Notebook on a minibinder against a DUF4288 domain-containing protein

The target is a DUF4288 domain-containing protein from Flavihumibacter.
Target sequence: MSYYLATICYEIICGEGKHTPQFEEQVRLLDAGTREQAMQAAQEIGNQELLSWQYNQATKVEWKFLGIKELSCLPDLFHGAELYQQHHEIEHADGYRNYIKDKTIQLQRKPDYAIHSI
Starting minibinder: MKEEVEEFMEELAEKAGEMDLEEVKEATREYMREKFGLSEQEIEHHSKKIERRAKIALKFLSEYEDEPLDEEEAMIEIYRNIARVMLLQLAQ
Nothing here was measured in a laboratory: the structures and the effects on binding are all computational predictions.

With K55Y, the hold of the binder on the target was predicted to stay about the same. Position 55 lies on the binder's third helix, where the lysine had no steady partner. The new tyrosine packed against Ile118, the target's last residue, and the binder's Tyr64 picked up His19. Perhaps these additions were too peripheral to matter. The swap was not kept.

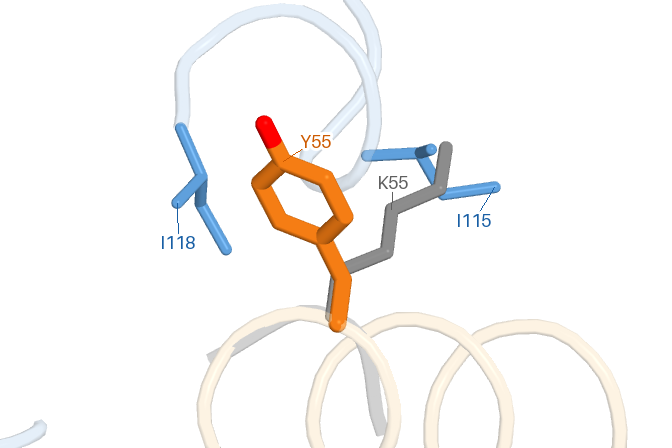
Close-up of K55Y, with the old side chain in gray, the new one in orange and the target's Ile115 and Ile118 in blue. These views use one predicted model apiece and draw its polar contacts as dashes; a bond that most other predictions lack is treated as absent in the text.

For the F60G variant, the interface with the target was predicted to bind better. Phe60, on helix 3, had packed on the target's strand residues Ile12, Cys14 and Gln22; Gly60 made only light contacts there. Meanwhile the backbone of the binder's Ile56 gained a hydrogen bond to Gln22, and the side chain of its Glu63 reached His19 and the backbone of Thr20. The likely reason is size: without the bulky ring, neighboring residues could make polar contacts. F60G was carried forward.

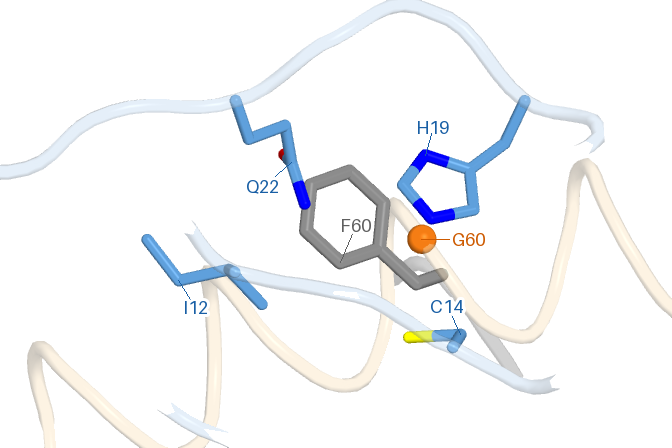
Close-up of F60G beside the target's Ile12, Cys14, His19 and Gln22.

R52M + E65Q + L69V was evaluated for its effect on binding to the target, and the predicted call was unfavorable. On helix 3, Arg52 had formed a salt bridge with the target's Glu24, which uncharged methionine could not replace. In the loop after that helix, Gln65 lost Glu65's hydrogen bonds to Asn56 and Thr59, while position 69 touched Tyr55 only lightly before and after. The binder's Lys49 also lost its salt bridge with the target's Glu49. Lost charge pairing may have contributed, but the three swaps were not separated. The best design so far stayed as it was.

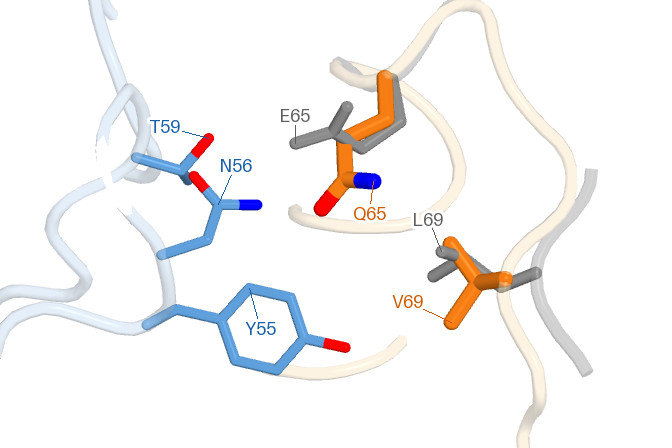
Close-up of E65Q and L69V near the target's Tyr55, Asn56 and Thr59.

With I56N + E63H + N81F, this binder was predicted to grip the target worse. On helix 3, Asn56 kept Ile12 and the backbone bond to Gln22 but lost the target's Trp63, and His63 gave up Glu63's hydrogen bonds to Thr20. On helix 4, Phe81 added Leu51 and Ser52 to the existing packing on Trp53. Putting a polar side chain at 56 probably suited the greasy Trp63 poorly, though the variant cannot assign blame among its swaps. None was kept.

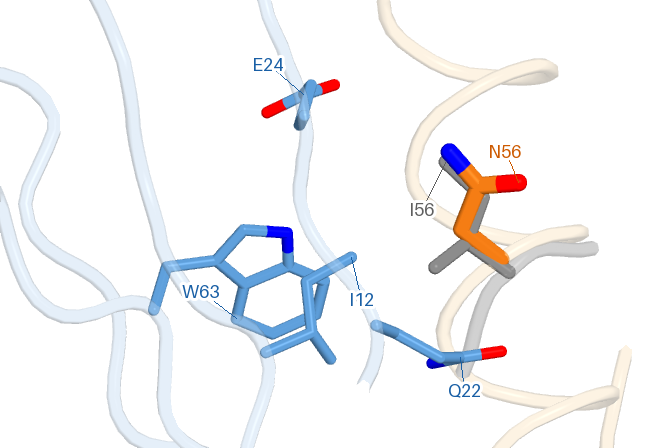
Close-up of I56N with the target's Ile12, Gln22, Glu24 and Trp63.

Applied to this binder, Y64E + Y79R + R80Q was predicted to be strongly beneficial for binding the target. Tyr64, near the end of helix 3, had packed on Cys14 and the target's loop from Gly15 onward. Glu64 stayed there and added side-chain hydrogen bonds to the backbone of Glu16, Lys18 and His19, despite the like charge of Glu16 nearby. The binder's Asp66 also formed a salt bridge with Lys18. Positions 79 and 80, on helix 4, had no steady target contact before or after. An acidic, hydrogen-bonding group seems to suit this loop, but the swaps were tested only together. All three were carried forward.

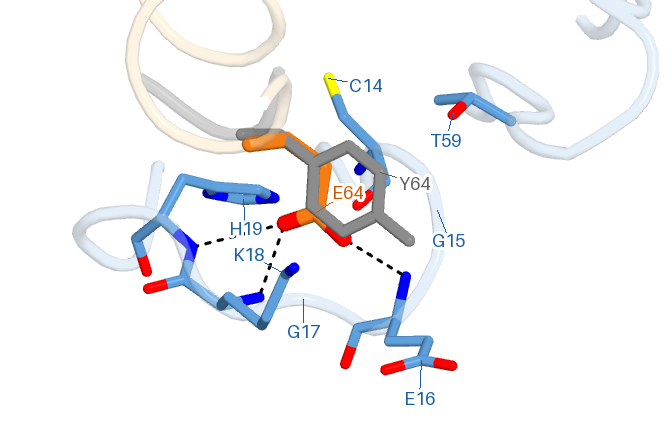
Close-up of Y64E at the target's Cys14, Gly15, Glu16, Gly17, Lys18, His19 and Thr59.

Basically, E64D pushed predicted binding downward. The charge at position 64 was unchanged, but the side chain was shorter. Asp64 still hydrogen-bonded to the backbone of Glu16 and Lys18, and added Gly17, yet it lost the bond to His19 and kept packing only on Gly15. The shorter reach is a plausible reason. Glu64 remained in the best design so far.

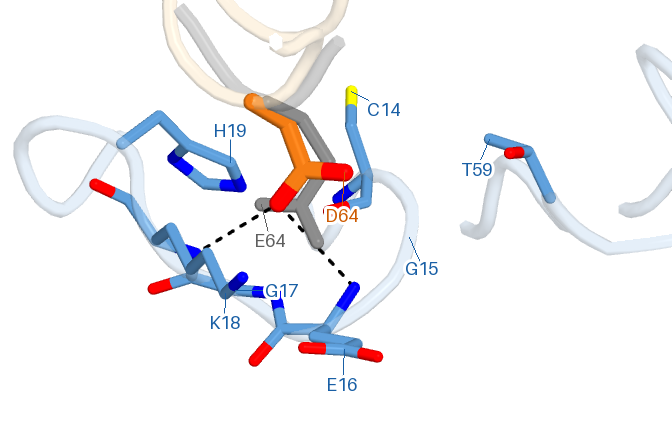
Close-up of E64D at the target's Cys14, Gly15, Glu16, Gly17, Lys18, His19 and Thr59.

With G60T + E63T + Q89Y, the hold of the binder on the target was predicted to loosen. Thr60 gained packing on Cys14 and His19 and a hydrogen bond to Gln22, but the binder's Ile56 lost its own backbone bond to Gln22. Thr63 kept His19 and lost Glu63's bonds to Thr20. At the far end of the interface, on helix 4, Tyr89 packed on Gln48 but lost Gln89's hydrogen bonds to the backbone of Gln48 and Leu50. The new contacts may not have repaid the lost polar ones; which swap mattered most is unknown. The best design so far was unchanged.

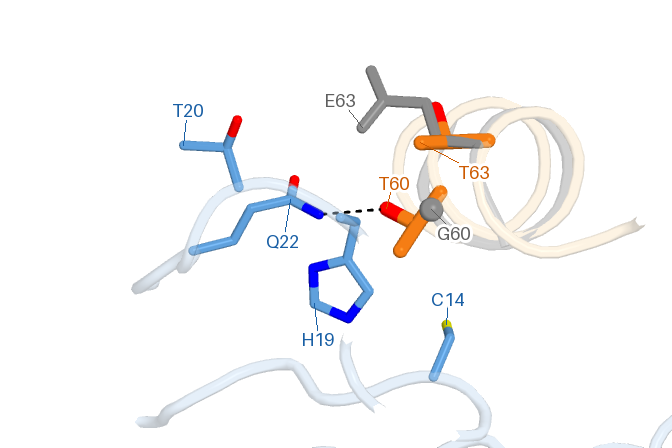
Close-up of G60T and E63T near the target's Cys14, His19, Thr20 and Gln22.

For the R52K + E65L variant, the interface with the target was predicted to bind better. Lys52 lost Arg52's salt bridge with the target's Glu24 and found no steady partner. In the loop, Leu65 exchanged Glu65's hydrogen bonds to Asn56 and Thr59 for packing on Tyr55 and Thr59. The salt bridge between the binder's Asp66 and Lys18 also disappeared. Greasy packing against Tyr55 may have outweighed these losses, but the pair was not split. Both swaps were carried forward.

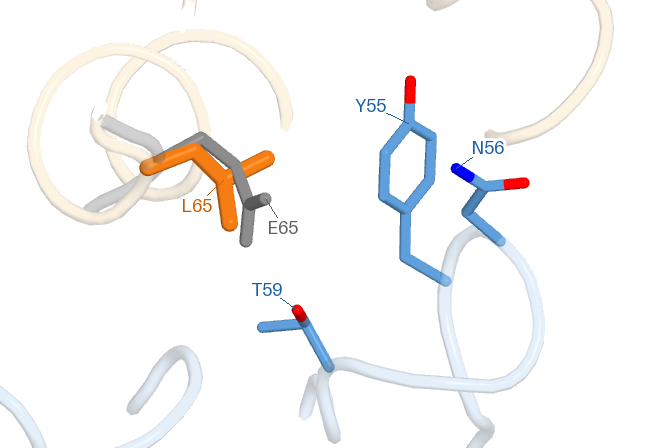
Close-up of E65L beside the target's Tyr55, Asn56 and Thr59.

E64S was evaluated for its effect on binding to the target, and the predicted call was unfavorable. Ser64 packed on Cys14 and hydrogen-bonded to its backbone, but it lost Glu64's packing on Gly15, Lys18 and His19 and its bonds to the backbone of Glu16, Lys18 and His19. Serine is small and uncharged, so it probably could not cover as much of the loop. Glu64 was retained.

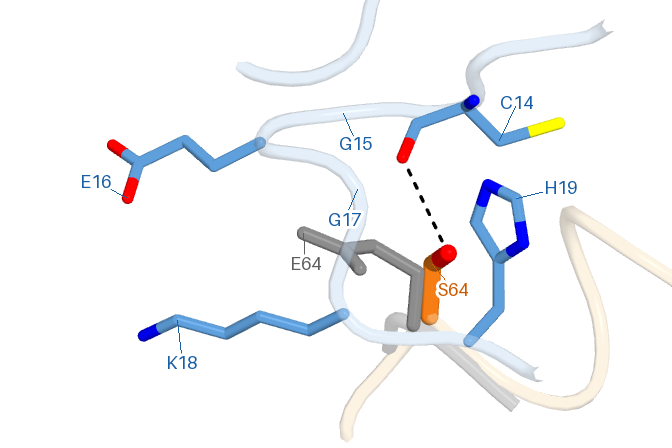
Close-up of E64S at the target's Cys14, Gly15, Glu16, Gly17, Lys18 and His19.

With E63Y, this binder was predicted to grip the target much worse. Glu63, one position earlier on helix 3, had packed on His19 and hydrogen-bonded to both the side chain and backbone of Thr20. Tyr63 kept only the packing. The backbone bonds from the binder's Ile56 and Gly60 to Gln22 vanished as well, although Glu64 gained contacts with Glu16 and Gly17. The bulky ring was probably a poor substitute for a compact acid here. The swap was dropped.

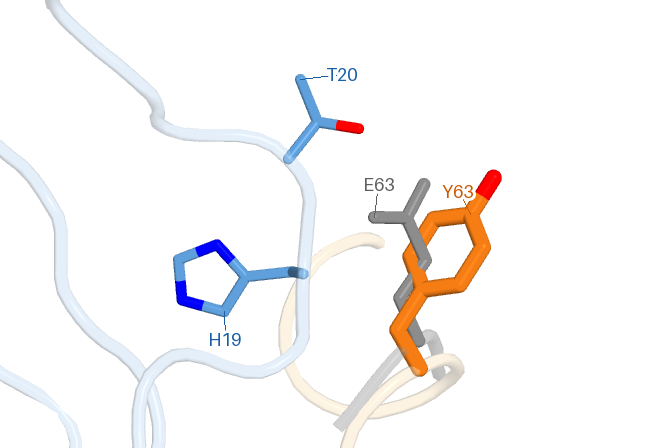
Close-up of E63Y with the target's His19 and Thr20.

Applied to this binder, E77D was predicted to be about neutral for binding the target. Glu77, on helix 4, had packed on Tyr55 and hydrogen-bonded to the backbone of Asn56; the shorter Asp77 only grazed Tyr55. The binder's Ala74 and Ile78 also lost their packing on Tyr55. Those losses would suggest a weaker interface, so the contacts do not explain the result. The best design so far kept Glu77.

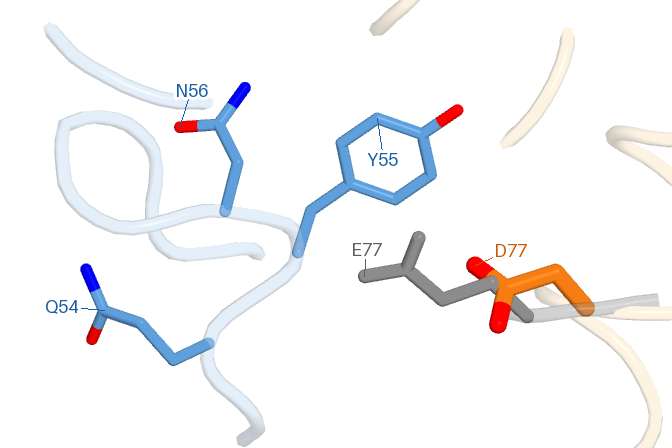
Close-up of E77D near the target's Gln54, Tyr55 and Asn56.

Basically, I78Q pushed predicted binding downward. Ile78, on helix 4, had packed on two strand aromatics, Trp53 and Tyr55, and Gln78 kept only Tyr55. In the loop, the binder's Leu65 lost Thr59 and its Leu69 lost Tyr55, while Gln89 gained a bond to the backbone of Leu50. A polar side chain was likely a poorer match for the aromatic surface. Ile78 stayed.

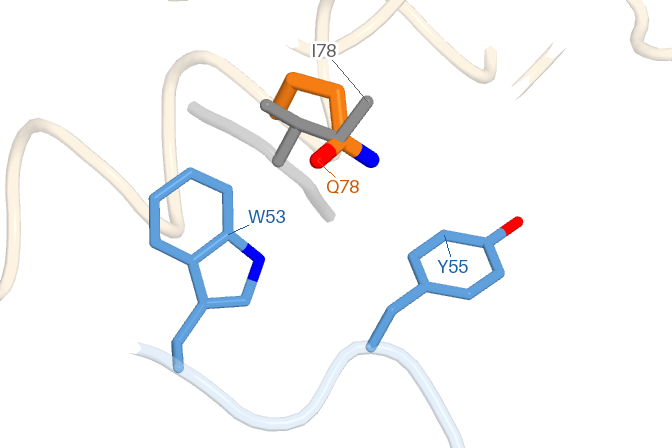
Close-up of I78Q with the target's Trp53 and Tyr55.

With I56E, the hold of the binder on the target was predicted to loosen. Ile56 had packed on Ile12, Glu24 and Trp63, with a backbone hydrogen bond to Gln22; Glu56 made only light contact with Gln22. The whole predicted placement of the binder shifted, bringing its Ile50, Ala54 and Leu58 onto Leu51 or Trp53. A negative charge probably fitted badly among greasy residues and beside the target's acidic Glu24. Ile56 was retained.

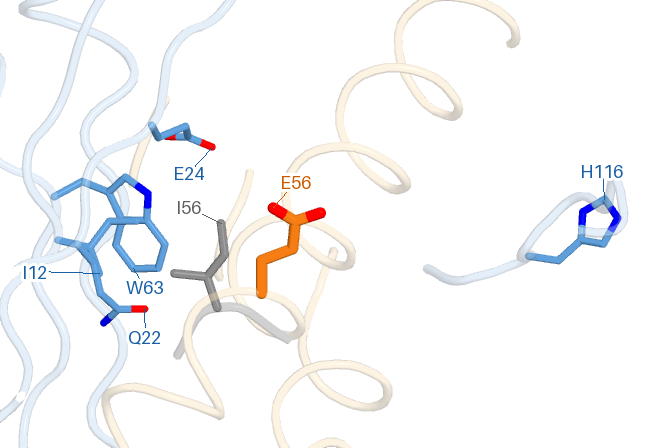
Close-up of I56E with the target's Ile12, Gln22, Glu24, Trp63 and His116.

For the E64D + I82V variant, the interface with the target was predicted to bind worse. Asp64 lost His19 but kept bonds to the backbone of Glu16 and Lys18 and added Gly17. On helix 4, Val82 packed on Leu51 and Trp53 just as Ile82 had. The binder's Asp66 even regained its salt bridge with Lys18. Both side chains became smaller, but the contacts leave the decline largely unexplained, and neither swap can be singled out. The best design so far stayed in place.

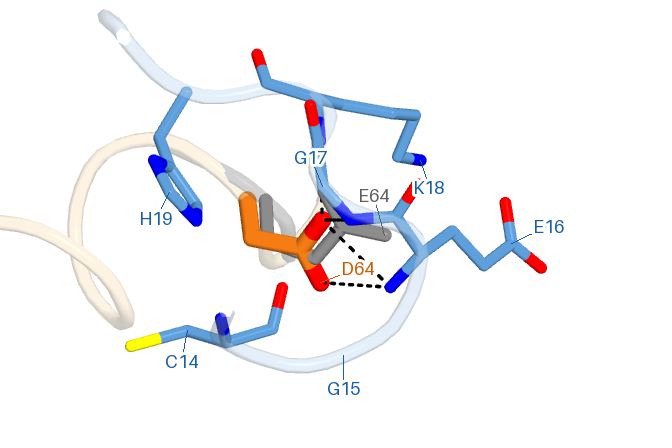
Close-up of E64D at the target's Cys14, Gly15, Glu16, Gly17, Lys18 and His19.

K49S + N81M + Q89L was evaluated for its effect on binding to the target, and the predicted call was unfavorable. Ser49, on helix 3, lost Lys49's salt bridge with the target's Glu49. On helix 4, Met81 extended the packing on Trp53 to Leu51 and Ser52, while Leu89 packed on Gln48 but lost Gln89's hydrogen bond to its backbone. Added greasy contact may not have made up for the missing polar links, though the variant does not separate them. No swap was kept.

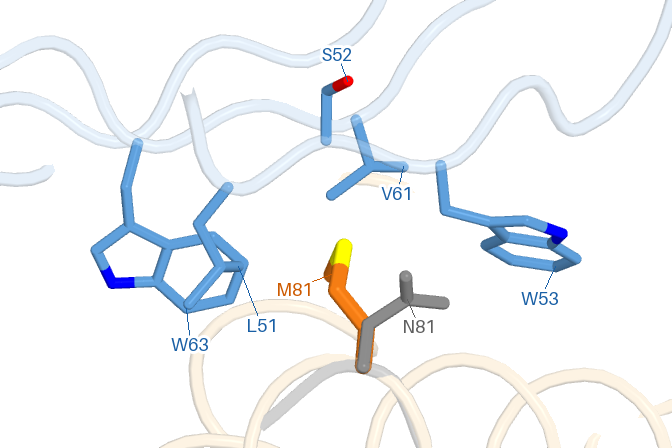
Close-up of N81M, with the old binder laid onto the new pose, near the target's Leu51, Ser52, Trp53, Val61 and Trp63.

With E64P, this binder was predicted to grip the target worse. Pro64 still packed on Lys18 and His19 but lost Cys14, Gly15 and every hydrogen bond Glu64 had made to the loop's backbone. The binder's Gly60 lost its backbone bond to Gln22, and Leu65 lost Tyr55. Proline lacks the acid group and tends to disturb helices, a likely double cost. Glu64 stayed.

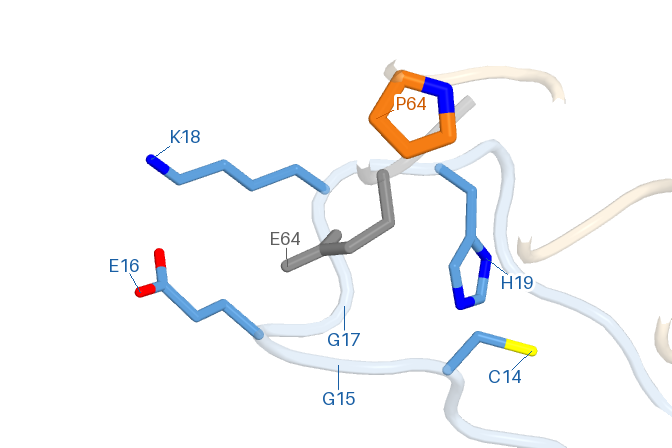
Close-up of E64P at the target's Cys14, Gly15, Glu16, Gly17, Lys18 and His19.

Applied to this binder, A57R + L65Q + I78L was predicted to be strongly detrimental to binding the target. Before the swaps, Ala57 packed on Trp53 and Trp63, Leu65 on Tyr55 and Thr59, and Ile78 on Trp53 and Tyr55. Afterward the model settled on no dependable placement, so there were no new contacts to compare. A large charged arginine may have crowded the tryptophans, but the swaps were not tested apart. All three were rejected.

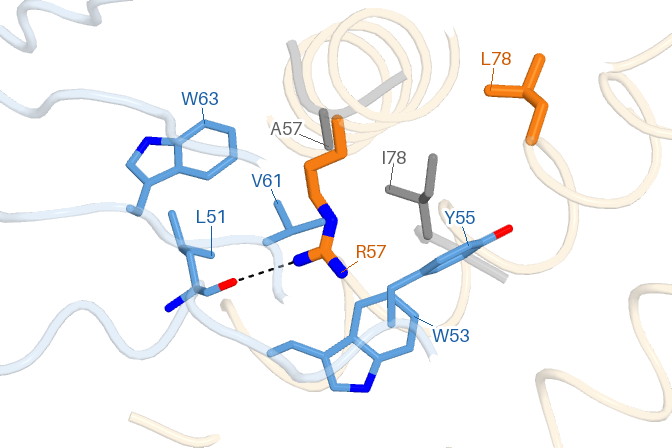
Close-up of A57R and I78L with the target's Leu51, Trp53, Tyr55, Val61 and Trp63.

Basically, K49F + K59R + G60A pushed predicted binding downward. Phe49 lost Lys49's salt bridge with the target's Glu49 and made only light contacts, while position 59 was peripheral before and after. Ala60 gained packing on Cys14 and His19, but the backbone bonds from the binder's Ile56 and Gly60 to Gln22 were lost. Losing the charge at 49 is one plausible cause among the three swaps. None was carried forward.

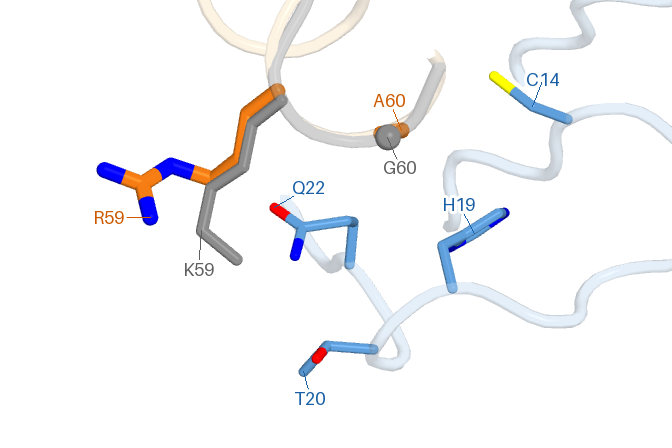
Close-up of G60A and K59R near the target's Cys14, His19, Thr20 and Gln22.

The best design overall therefore carried F60G, Y64E, Y79R, R80Q, R52K and E65L, and was predicted to bind far better than the starting minibinder.
Final design: MKEEVEEFMEELAEKAGEMDLEEVKEATREYMREKFGLSEQEIEHHSKKIEKRAKIALKGLSEELDEPLDEEEAMIEIRQNIARVMLLQLAQ

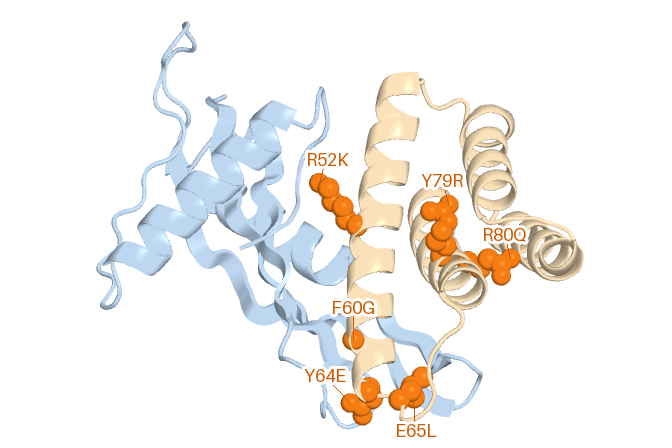
The whole final complex, with the target in pale blue, the binder in pale orange and the side chains that differ from the start as orange spheres.

The predictions favor a binder that treats this target as two surfaces. Toward the loop from Gly15 to Thr20, they favor glutamate at positions 63 and 64. Tyrosine at 63 was strongly disfavored on its own, and aspartate, serine and proline at 64 each fell short alone. Glycine suits position 60: it improved on phenylalanine by itself, while threonine and alanine appeared only in weaker combinations, even though both added contacts.

Against the strand residues Ile12, Trp53, Tyr55 and Trp63, the predictions favor greasy side chains: isoleucine at 56 and 78, where single polar or charged swaps did worse, and leucine at 65, with the doubt that it arrived alongside R52K. Small Ala57 fits between contacts with two tryptophans, and arginine there appeared only in a failed combination. Leu61 and Ile82 also pack on this surface; Leu61 was never swapped, and valine at 82 was tried only with E64D.

At the edge, Lys49 and Arg53 pair with the target's Glu49 and Glu24, and Gln89 bonds to the backbone of Gln48. Replacements at 49 and 89 accompanied weaker predictions, but always in company, and Arg53 was untested. Position 77 tolerated aspartate. The things to avoid are charge or polarity against the aromatic strands, loss of the acids facing the loop, and extra bulk added only to gain contacts: larger side chains at 60 and 81 gained packing in variants that were still predicted to bind worse.